Engineer: A tyrosine flanked by two isoleucines marks one strand of our target, a Flavobacteriaceae endonuclease.

The target sequence: MKKSHVYFMTNKNNTVIYIGVTANLLKRVYEHKTKKYKSAFTSKYNCDKLVYFEEYSDITQAITREKQLKAGNRKKRKV

The starting nanobody, numbered sequentially along its chain: QVQLVESGGGSVQPGESLRLSCQASGRNSSPLITAWYRQAPGKQRELVARIFSEGYTNYGDSAWGRFTISRDNTRNTVYLQMTSLNVEDTAVYYCNGFVWSDDDDNILLAYWGRGTQVTVSS

Here is the predicted structure of the unmutated complex.
């Protein structure tokens, strides 16, 4: 399967959510859980629990969806 | 910062219904994700229901088929409609919301209300 995903990861105490995009959800979740994804903010917050995902037929659609979610950010709406 | 205020808790008899409200206020955007959690005496806090700003929902095992989460964006309020209540639903119900961080576009930060008591007894 060559599906892409927008996904949400949280930490143990549910204080932070990281939002990401990937072409391989299972591998990316494993990288979060084993902290191999150390360059991301998820290393800083230990976001290792997958709590939500959306599936798309290719990565371009997932990236478009991620941008759509971020367009609701208050800082960007003030522009 | 964001403040979450629960209301609508109270005492009811088994079989009755109750609607909880969670109103978000403050300088920030509305939460992208709002959830209801509950904690009964002697138990761990558990997810009841979660709603995303675009309408996606998911439910914890205890709430399936009996509870409905919904959102009124004009009032910045999330509701939990509880039906067919039983004594095992007695708990403090907490509103949880995730709001975009001011510092990072990929990060949401959690906020919690103080909780509202729901008591089901005959």

How do they meet?

Analyst: Every structure and outcome here comes from computer prediction, with nothing measured in a lab. The binder's CDR3 runs along that strand, pairing backbones with target Thr15, Ile17 and Ile19, while CDR1 and CDR2 reach target Phe8, Tyr52 and Arg65. Each variant is compared with the incumbent, the best design so far.

Engineer: What about tryptophan in place of Phe98 and valine in place of Leu108, both in CDR3?

Analyst: The pair is computed to be unfavorable, and no reliable pose emerges. Binder Phe98 covers target Asn14 through Ile17, and Leu108 rests on target Ile17 and Ile19. A larger ring or a shorter branch could spoil that fit.

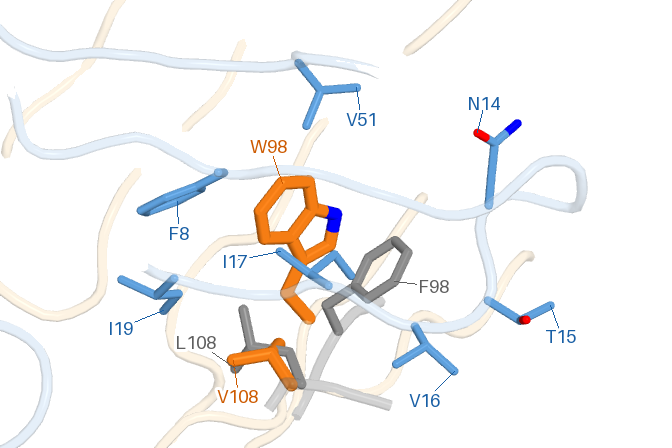
Trp98 and Val108 near target Ile17 and Ile19, with old side chains gray, new ones orange and the target blue. In every panel, a dashed line is a polar contact in that particular model; the discussion ignores those that don't recur across predictions.

Engineer: Aspartate in place of Asn28, serine in place of Trp100 and arginine in place of Leu109?

Analyst: A large predicted loss, with the pose left uncertain. Binder Trp100 lies against target Ile19, Leu69, Lys70 and Asn73, a surface serine cannot span. That is the likeliest cause, since the other two residues only graze the target.

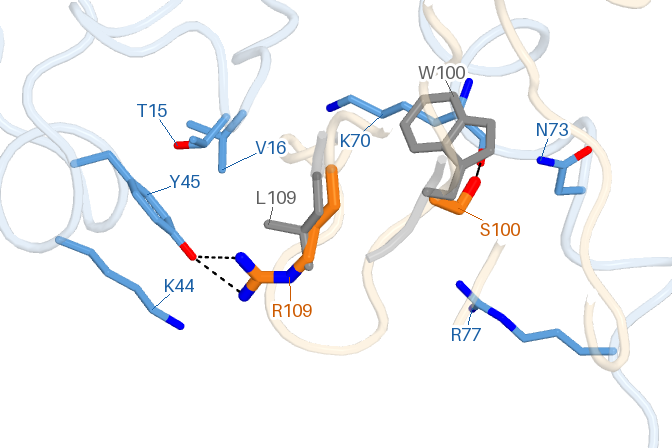
Ser100 and Arg109 with target Val16, Tyr45, Lys70 and Asn73.

Engineer: Valine in place of Ser29 and valine in place of Asp105?

Analyst: This variant is computed to be unfavorable, though the contacts hardly say why. Binder position 29 makes no lasting contact either way, and 105 brushes target Lys70, adding Arg77 as valine.

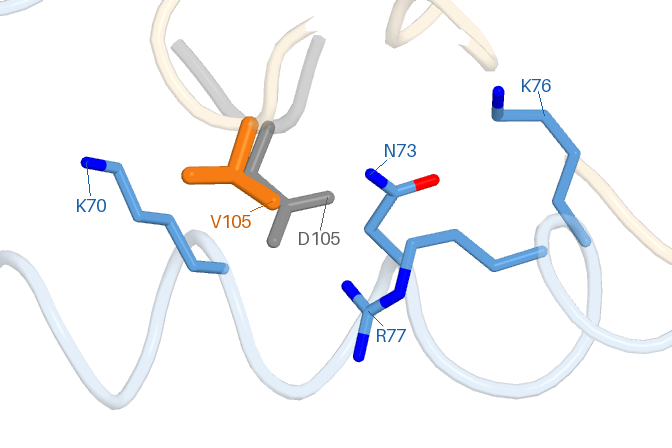
Val105 near target Lys70 and Arg77.

Engineer: Alanine in place of Asp104, with glycine in place of Asn106?

Analyst: A predicted loss, with no dependable pose. Binder Asp104 leans on target Phe41. Asn106 packs against target Tyr18 and hydrogen-bonds to Glu66, Lys70 and the Ile19 backbone, so removing its side chain plausibly costs more.

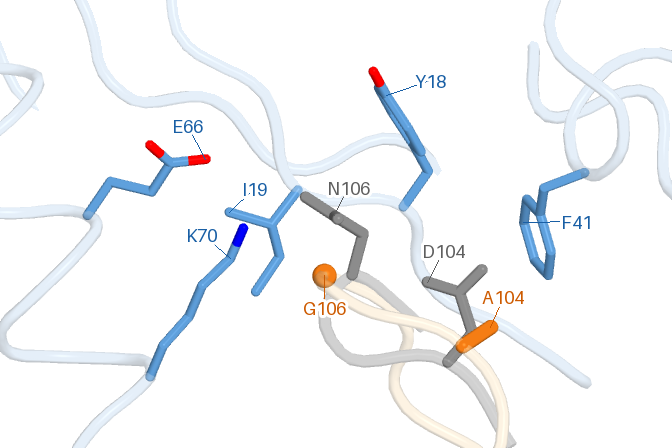
Ala104 and Gly106 with target Tyr18, Phe41, Glu66 and Lys70.

Engineer: Serine in place of Glu54 in CDR2, and aspartate in place of Asn106?

Analyst: Together they are computed to be unfavorable. Binder position 54 trades a salt bridge with target Arg65 for a hydrogen bond to target Tyr52. Asp106 keeps the backbone pairing and bridges to target Lys70, but brings negative charge near target Glu66. A neutral amide, which both donates and accepts hydrogen bonds, may suit these mixed charges better.

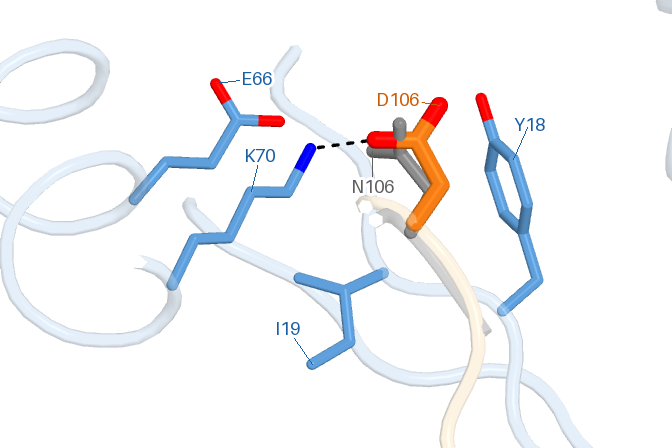
Asp106 with target Ile19, Glu66 and Lys70.

Engineer: Glutamate in place of Asn106 and tryptophan in place of Leu108?

Analyst: The predicted loss is large, and no clear pose forms. Both binder residues pair with the target strand, at Ile19 and Ile17 respectively, where bigger side chains may crowd the backbones apart.

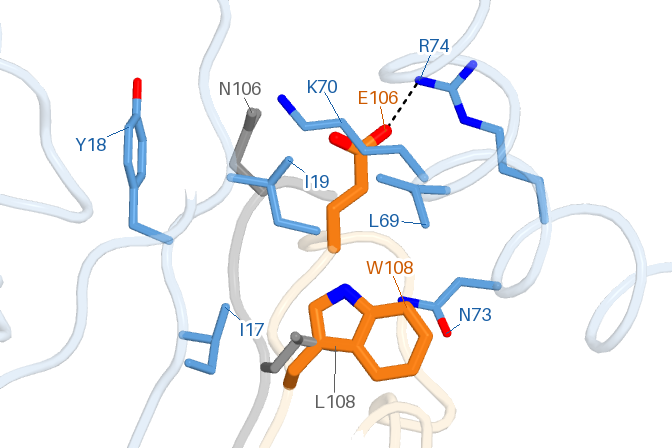
Glu106 and Trp108 with target Ile17, Tyr18 and Ile19.

Engineer: Glycine in place of Ile33 in CDR1, and glutamate in place of Arg50 in CDR2?

Analyst: This is computed to be strongly unfavorable, leaving the pose unresolved. Binder Ile33 touches target Phe8, while Arg50 merely skims target Val51. Glycine removes that packing and might also loosen the nanobody's own structure.

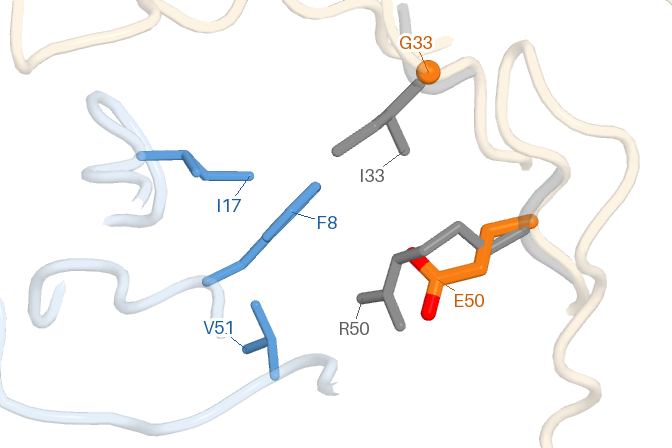
Gly33 and Glu50, overlaid on the earlier pose, near target Phe8 and Val51.

Engineer: Lysine in place of Arg27 and serine in place of Asp104?

Analyst: The prediction is essentially unchanged, so the incumbent stays. Binder position 27 stays clear of the target, and Ser104 still meets target Phe41. The charge at 104 seems dispensable here, which points toward Gly106 in the earlier loss.

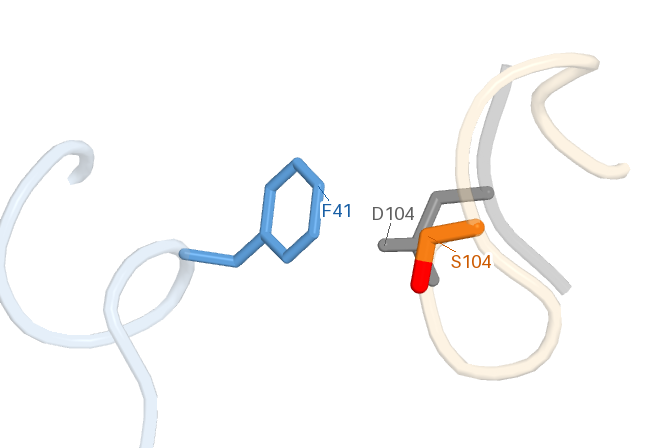
Ser104 beside target Phe41.

Engineer: Threonine in place of Leu32 and arginine in place of Leu109?

Analyst: They are computed to be about neutral and are not kept. Binder position 32 lets go of target Phe8. Arg109 gains a hydrogen bond to target Tyr45 but approaches the like-charged Lys44. Its being tolerated strengthens the case against Ser100 earlier.

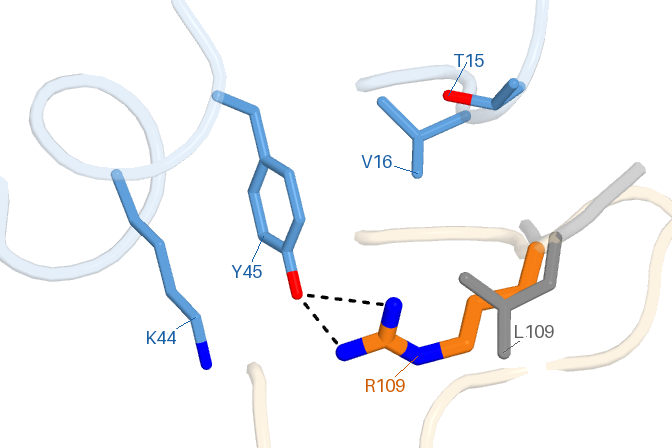
Arg109 with target Lys44 and Tyr45.

Engineer: Histidine in place of Phe98 and aspartate in place of Asn106?

Analyst: A large predicted loss, without a trustworthy pose. Binder Asp106 retained a pose when paired with Ser54, so the smaller, more polar histidine probably adds harm over target Val16 and Ile17.

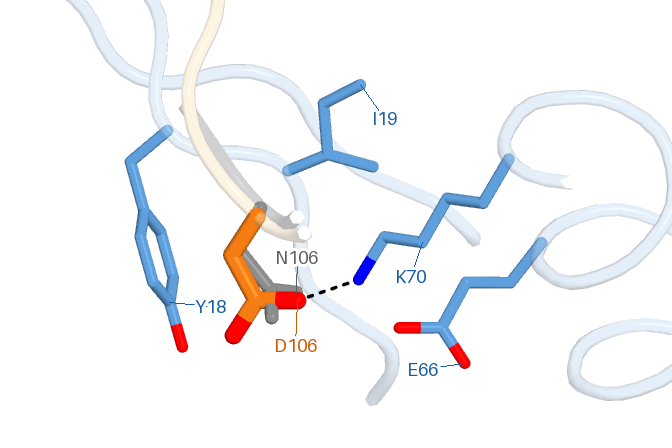
Asp106 near target Tyr18, Glu66 and Lys70.

Engineer: Glutamate in place of Trp100 and lysine in place of Asn106?

Analyst: These are computed to be strongly unfavorable, and the pose becomes indefinite. The binder gives up both the ring against target Ile19 and Leu69 and the amide between target Glu66 and Lys70. New charges apparently cannot make up for that fit.

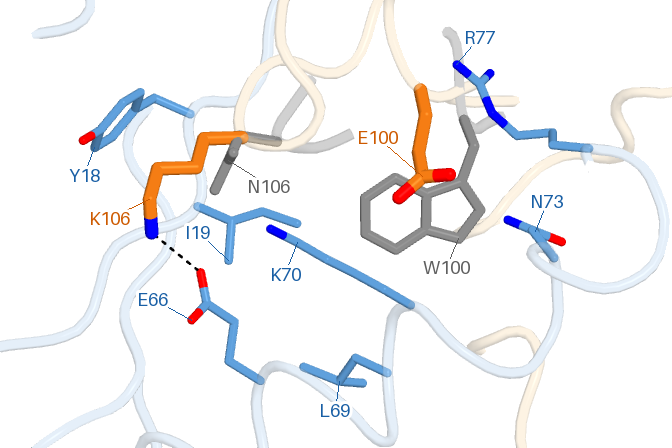
Glu100 and Lys106 with target Ile19, Glu66, Leu69 and Lys70.

Engineer: Alanine in place of Ser101 and asparagine in place of Leu108?

Analyst: The predicted loss is large, with no settled pose. Binder Ser101 has no regular partner on the target, so suspicion falls on Asn108, a polar group where leucine covered target Ile17 and Ile19.

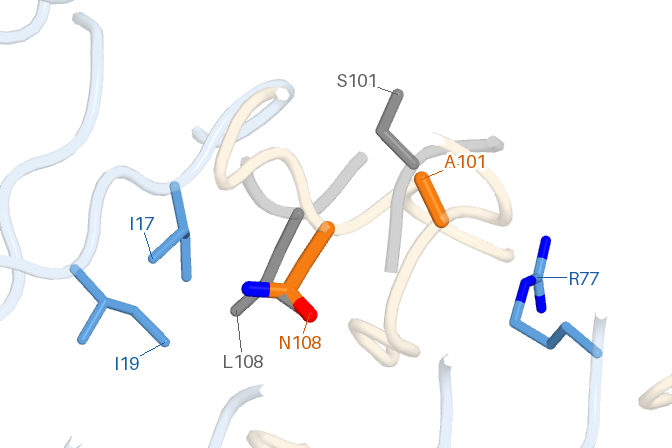
Ala101 and Asn108 with target Ile17, Ile19 and Arg77.

Engineer: Phenylalanine in place of Ser53 and arginine in place of Tyr56, both in CDR2?

Analyst: A predicted gain, and this becomes the incumbent. Binder Phe53 reaches target Gly72 and Asn73, where serine had no stable contact. Arg56 lies against target Arg65 despite their like charges, replacing tyrosine's contact with target Tyr52. Binder Ser30, Leu32 and Trp100 also make new contacts with target Asn73, while Leu32 leaves target Phe8. The added packing may explain the gain, but neither substitution is tested alone.

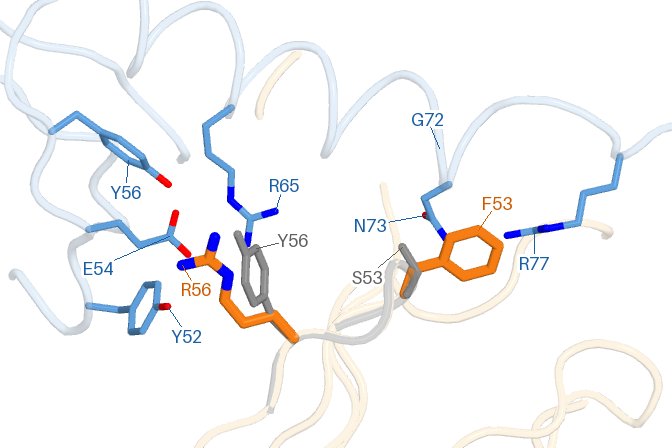
Phe53 and Arg56, with the old binder overlaid on the new pose, near target Arg65, Gly72 and Asn73.

Engineer: Proline in place of Leu108 and isoleucine in place of Leu109?

Analyst: This variant is computed to be strongly unfavorable and yields no credible pose. Binder Leu108 pairs its backbone with target Ile17, while Leu109 only skirts Thr15 and Val16. Proline lacks an amide hydrogen and probably disrupts the pairing.

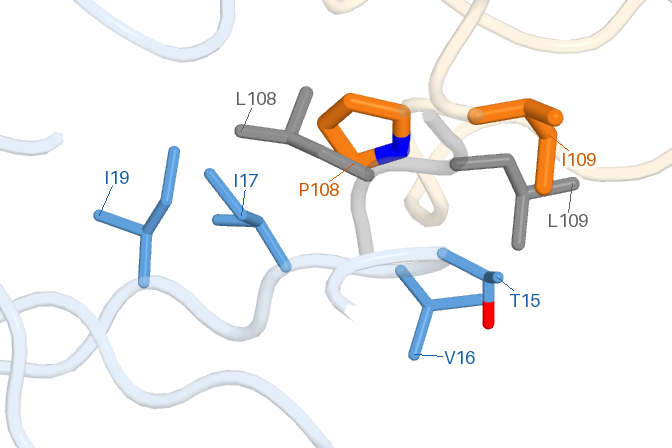
Pro108 and Ile109 along target Thr15, Val16 and Ile17.

Engineer: Tryptophan in place of Ser30, serine in place of Asp105 and lysine in place of Asn106?

Analyst: A large predicted loss. Binder position 30 loses its backbone hydrogen bond to target Asn73, and 105 loses the incumbent's salt bridges to target Lys70 and Arg74. Lys106 keeps the backbone pairing but drops asparagine's other hydrogen bonds. All three could contribute.

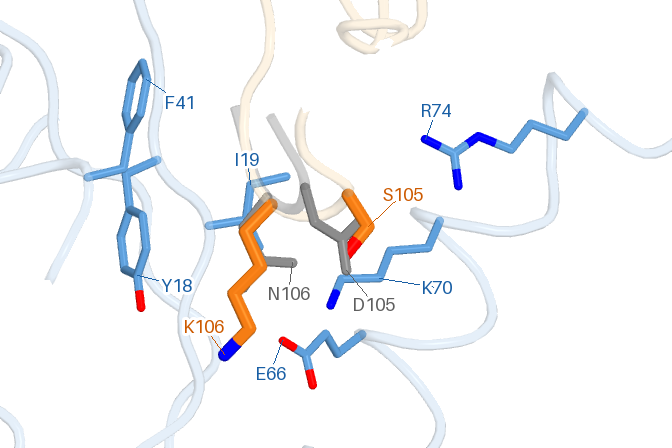
Ser105 and Lys106 with target Ile19, Lys70 and Arg74.

Engineer: Glutamate in place of Arg50, aspartate in place of Glu54 and proline in place of Asp105?

Analyst: The trio is computed to be favorable and carries forward. Binder Pro105 exchanges those salt bridges for packing on target Phe41, a natural partner for its nonpolar ring. Asp54 keeps the bridge to target Arg65, though it sits near the target's own Glu54. Binder Phe53 and Trp100 pick up target Leu69 as several Asn73 contacts go. Credit cannot be divided, but Glu50, out of contact, is tolerated, hinting that Gly33 drove the earlier loss.

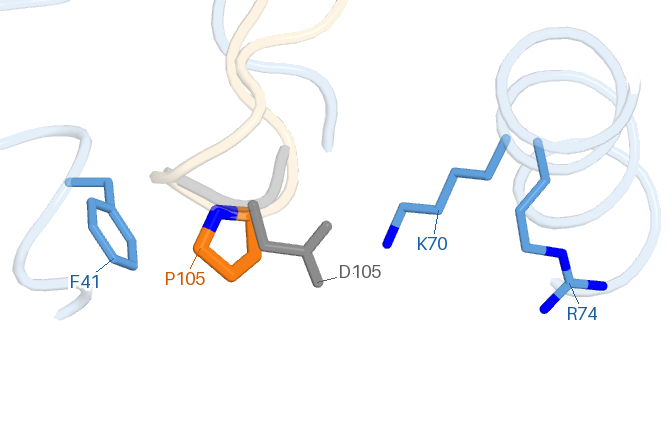
Pro105 with target Phe41, Lys70 and Arg74.

Engineer: Tyrosine in place of Ser30 and aspartate in place of Phe52?

Analyst: A predicted gain, giving a new incumbent. Binder position 30 moves from target Lys76 to Asn73. Asp52 gives up target Tyr52, but binder Phe53 now rests on both that ring and target Phe8, which binder Ile33 leaves. One aromatic seems to take over from its neighbors, though either substitution could be responsible.

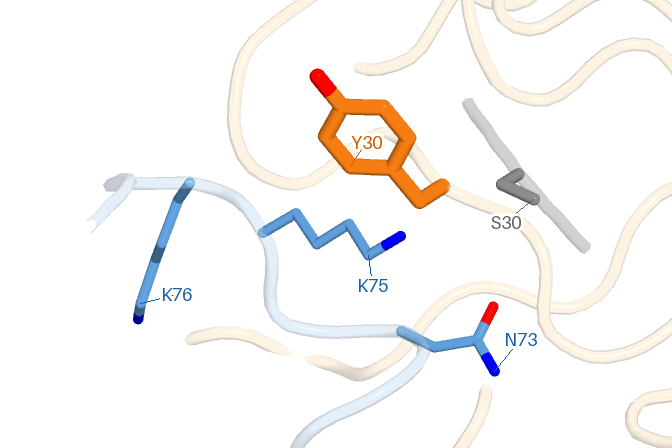
Tyr30 near target Asn73, Lys75 and Lys76.

Engineer: Lysine in place of Tyr30 and glycine in place of Leu109?

Analyst: That is computed to be strongly unfavorable, with no firm pose. Binder Tyr30 packs on target Asn73, and Leu109 now packs on target Val16. Lysine may be repelled by the target's nearby basic residues, and glycine may slacken the paired strand.

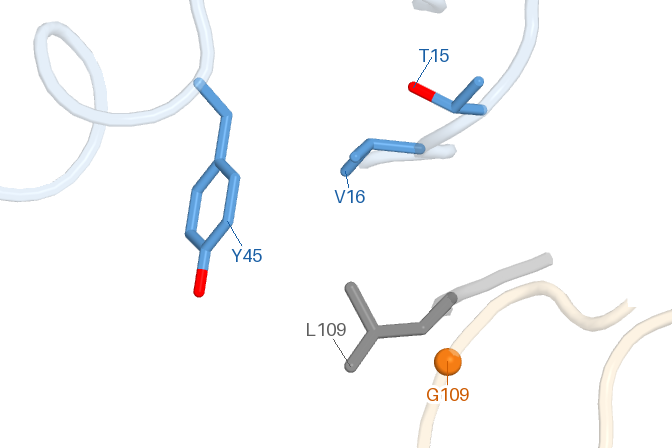
Gly109, overlaid on the earlier pose, near target Thr15, Val16 and Tyr45.

Engineer: Which design comes out best?

Analyst: The incumbent carrying Tyr30, Glu50, Asp52, Phe53, Asp54, Arg56 and Pro105, a large predicted gain over the start with a confidently modelled interface.

Its sequence: QVQLVESGGGSVQPGESLRLSCQASGRNSYPLITAWYRQAPGKQRELVAEIDFDGRTNYGDSAWGRFTISRDNTRNTVYLQMTSLNVEDTAVYYCNGFVWSDDDPNILLAYWGRGTQVTVSS

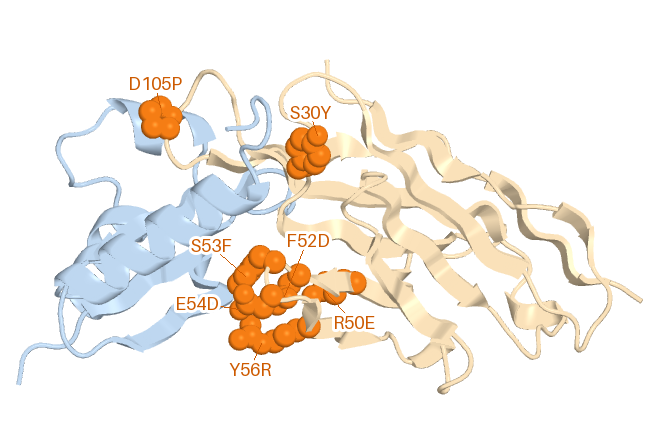
The final complex, target pale blue and binder pale orange, with side chains that differ from the start as orange spheres.

Engineer: What does this target want from a binder?

Analyst: The predictions favor a CDR3 paired with target Thr15 through Ile19 through the backbones of binder 106, 108 and 110. They favor a neutral asparagine at 106 between target Glu66 and Lys70, phenylalanine at 98 and leucine at 108 over the hydrophobic strand, and tryptophan at 100 against target Leu69. Binder Ile107, never varied, covers target Val16, Tyr18, Phe41 and Tyr45.

Around that core, the favored design has an aromatic at binder 53 spanning target Phe8 to Leu69, an acid at 54 for target Arg65, tyrosine at 30 on target Asn73 and proline at 105 on target Phe41, each accepted alongside other substitutions. The predictions argue against charge at 106, small or charged residues at 100, resizing or adding polarity at 98 and 108, and glycine or proline within the paired stretch.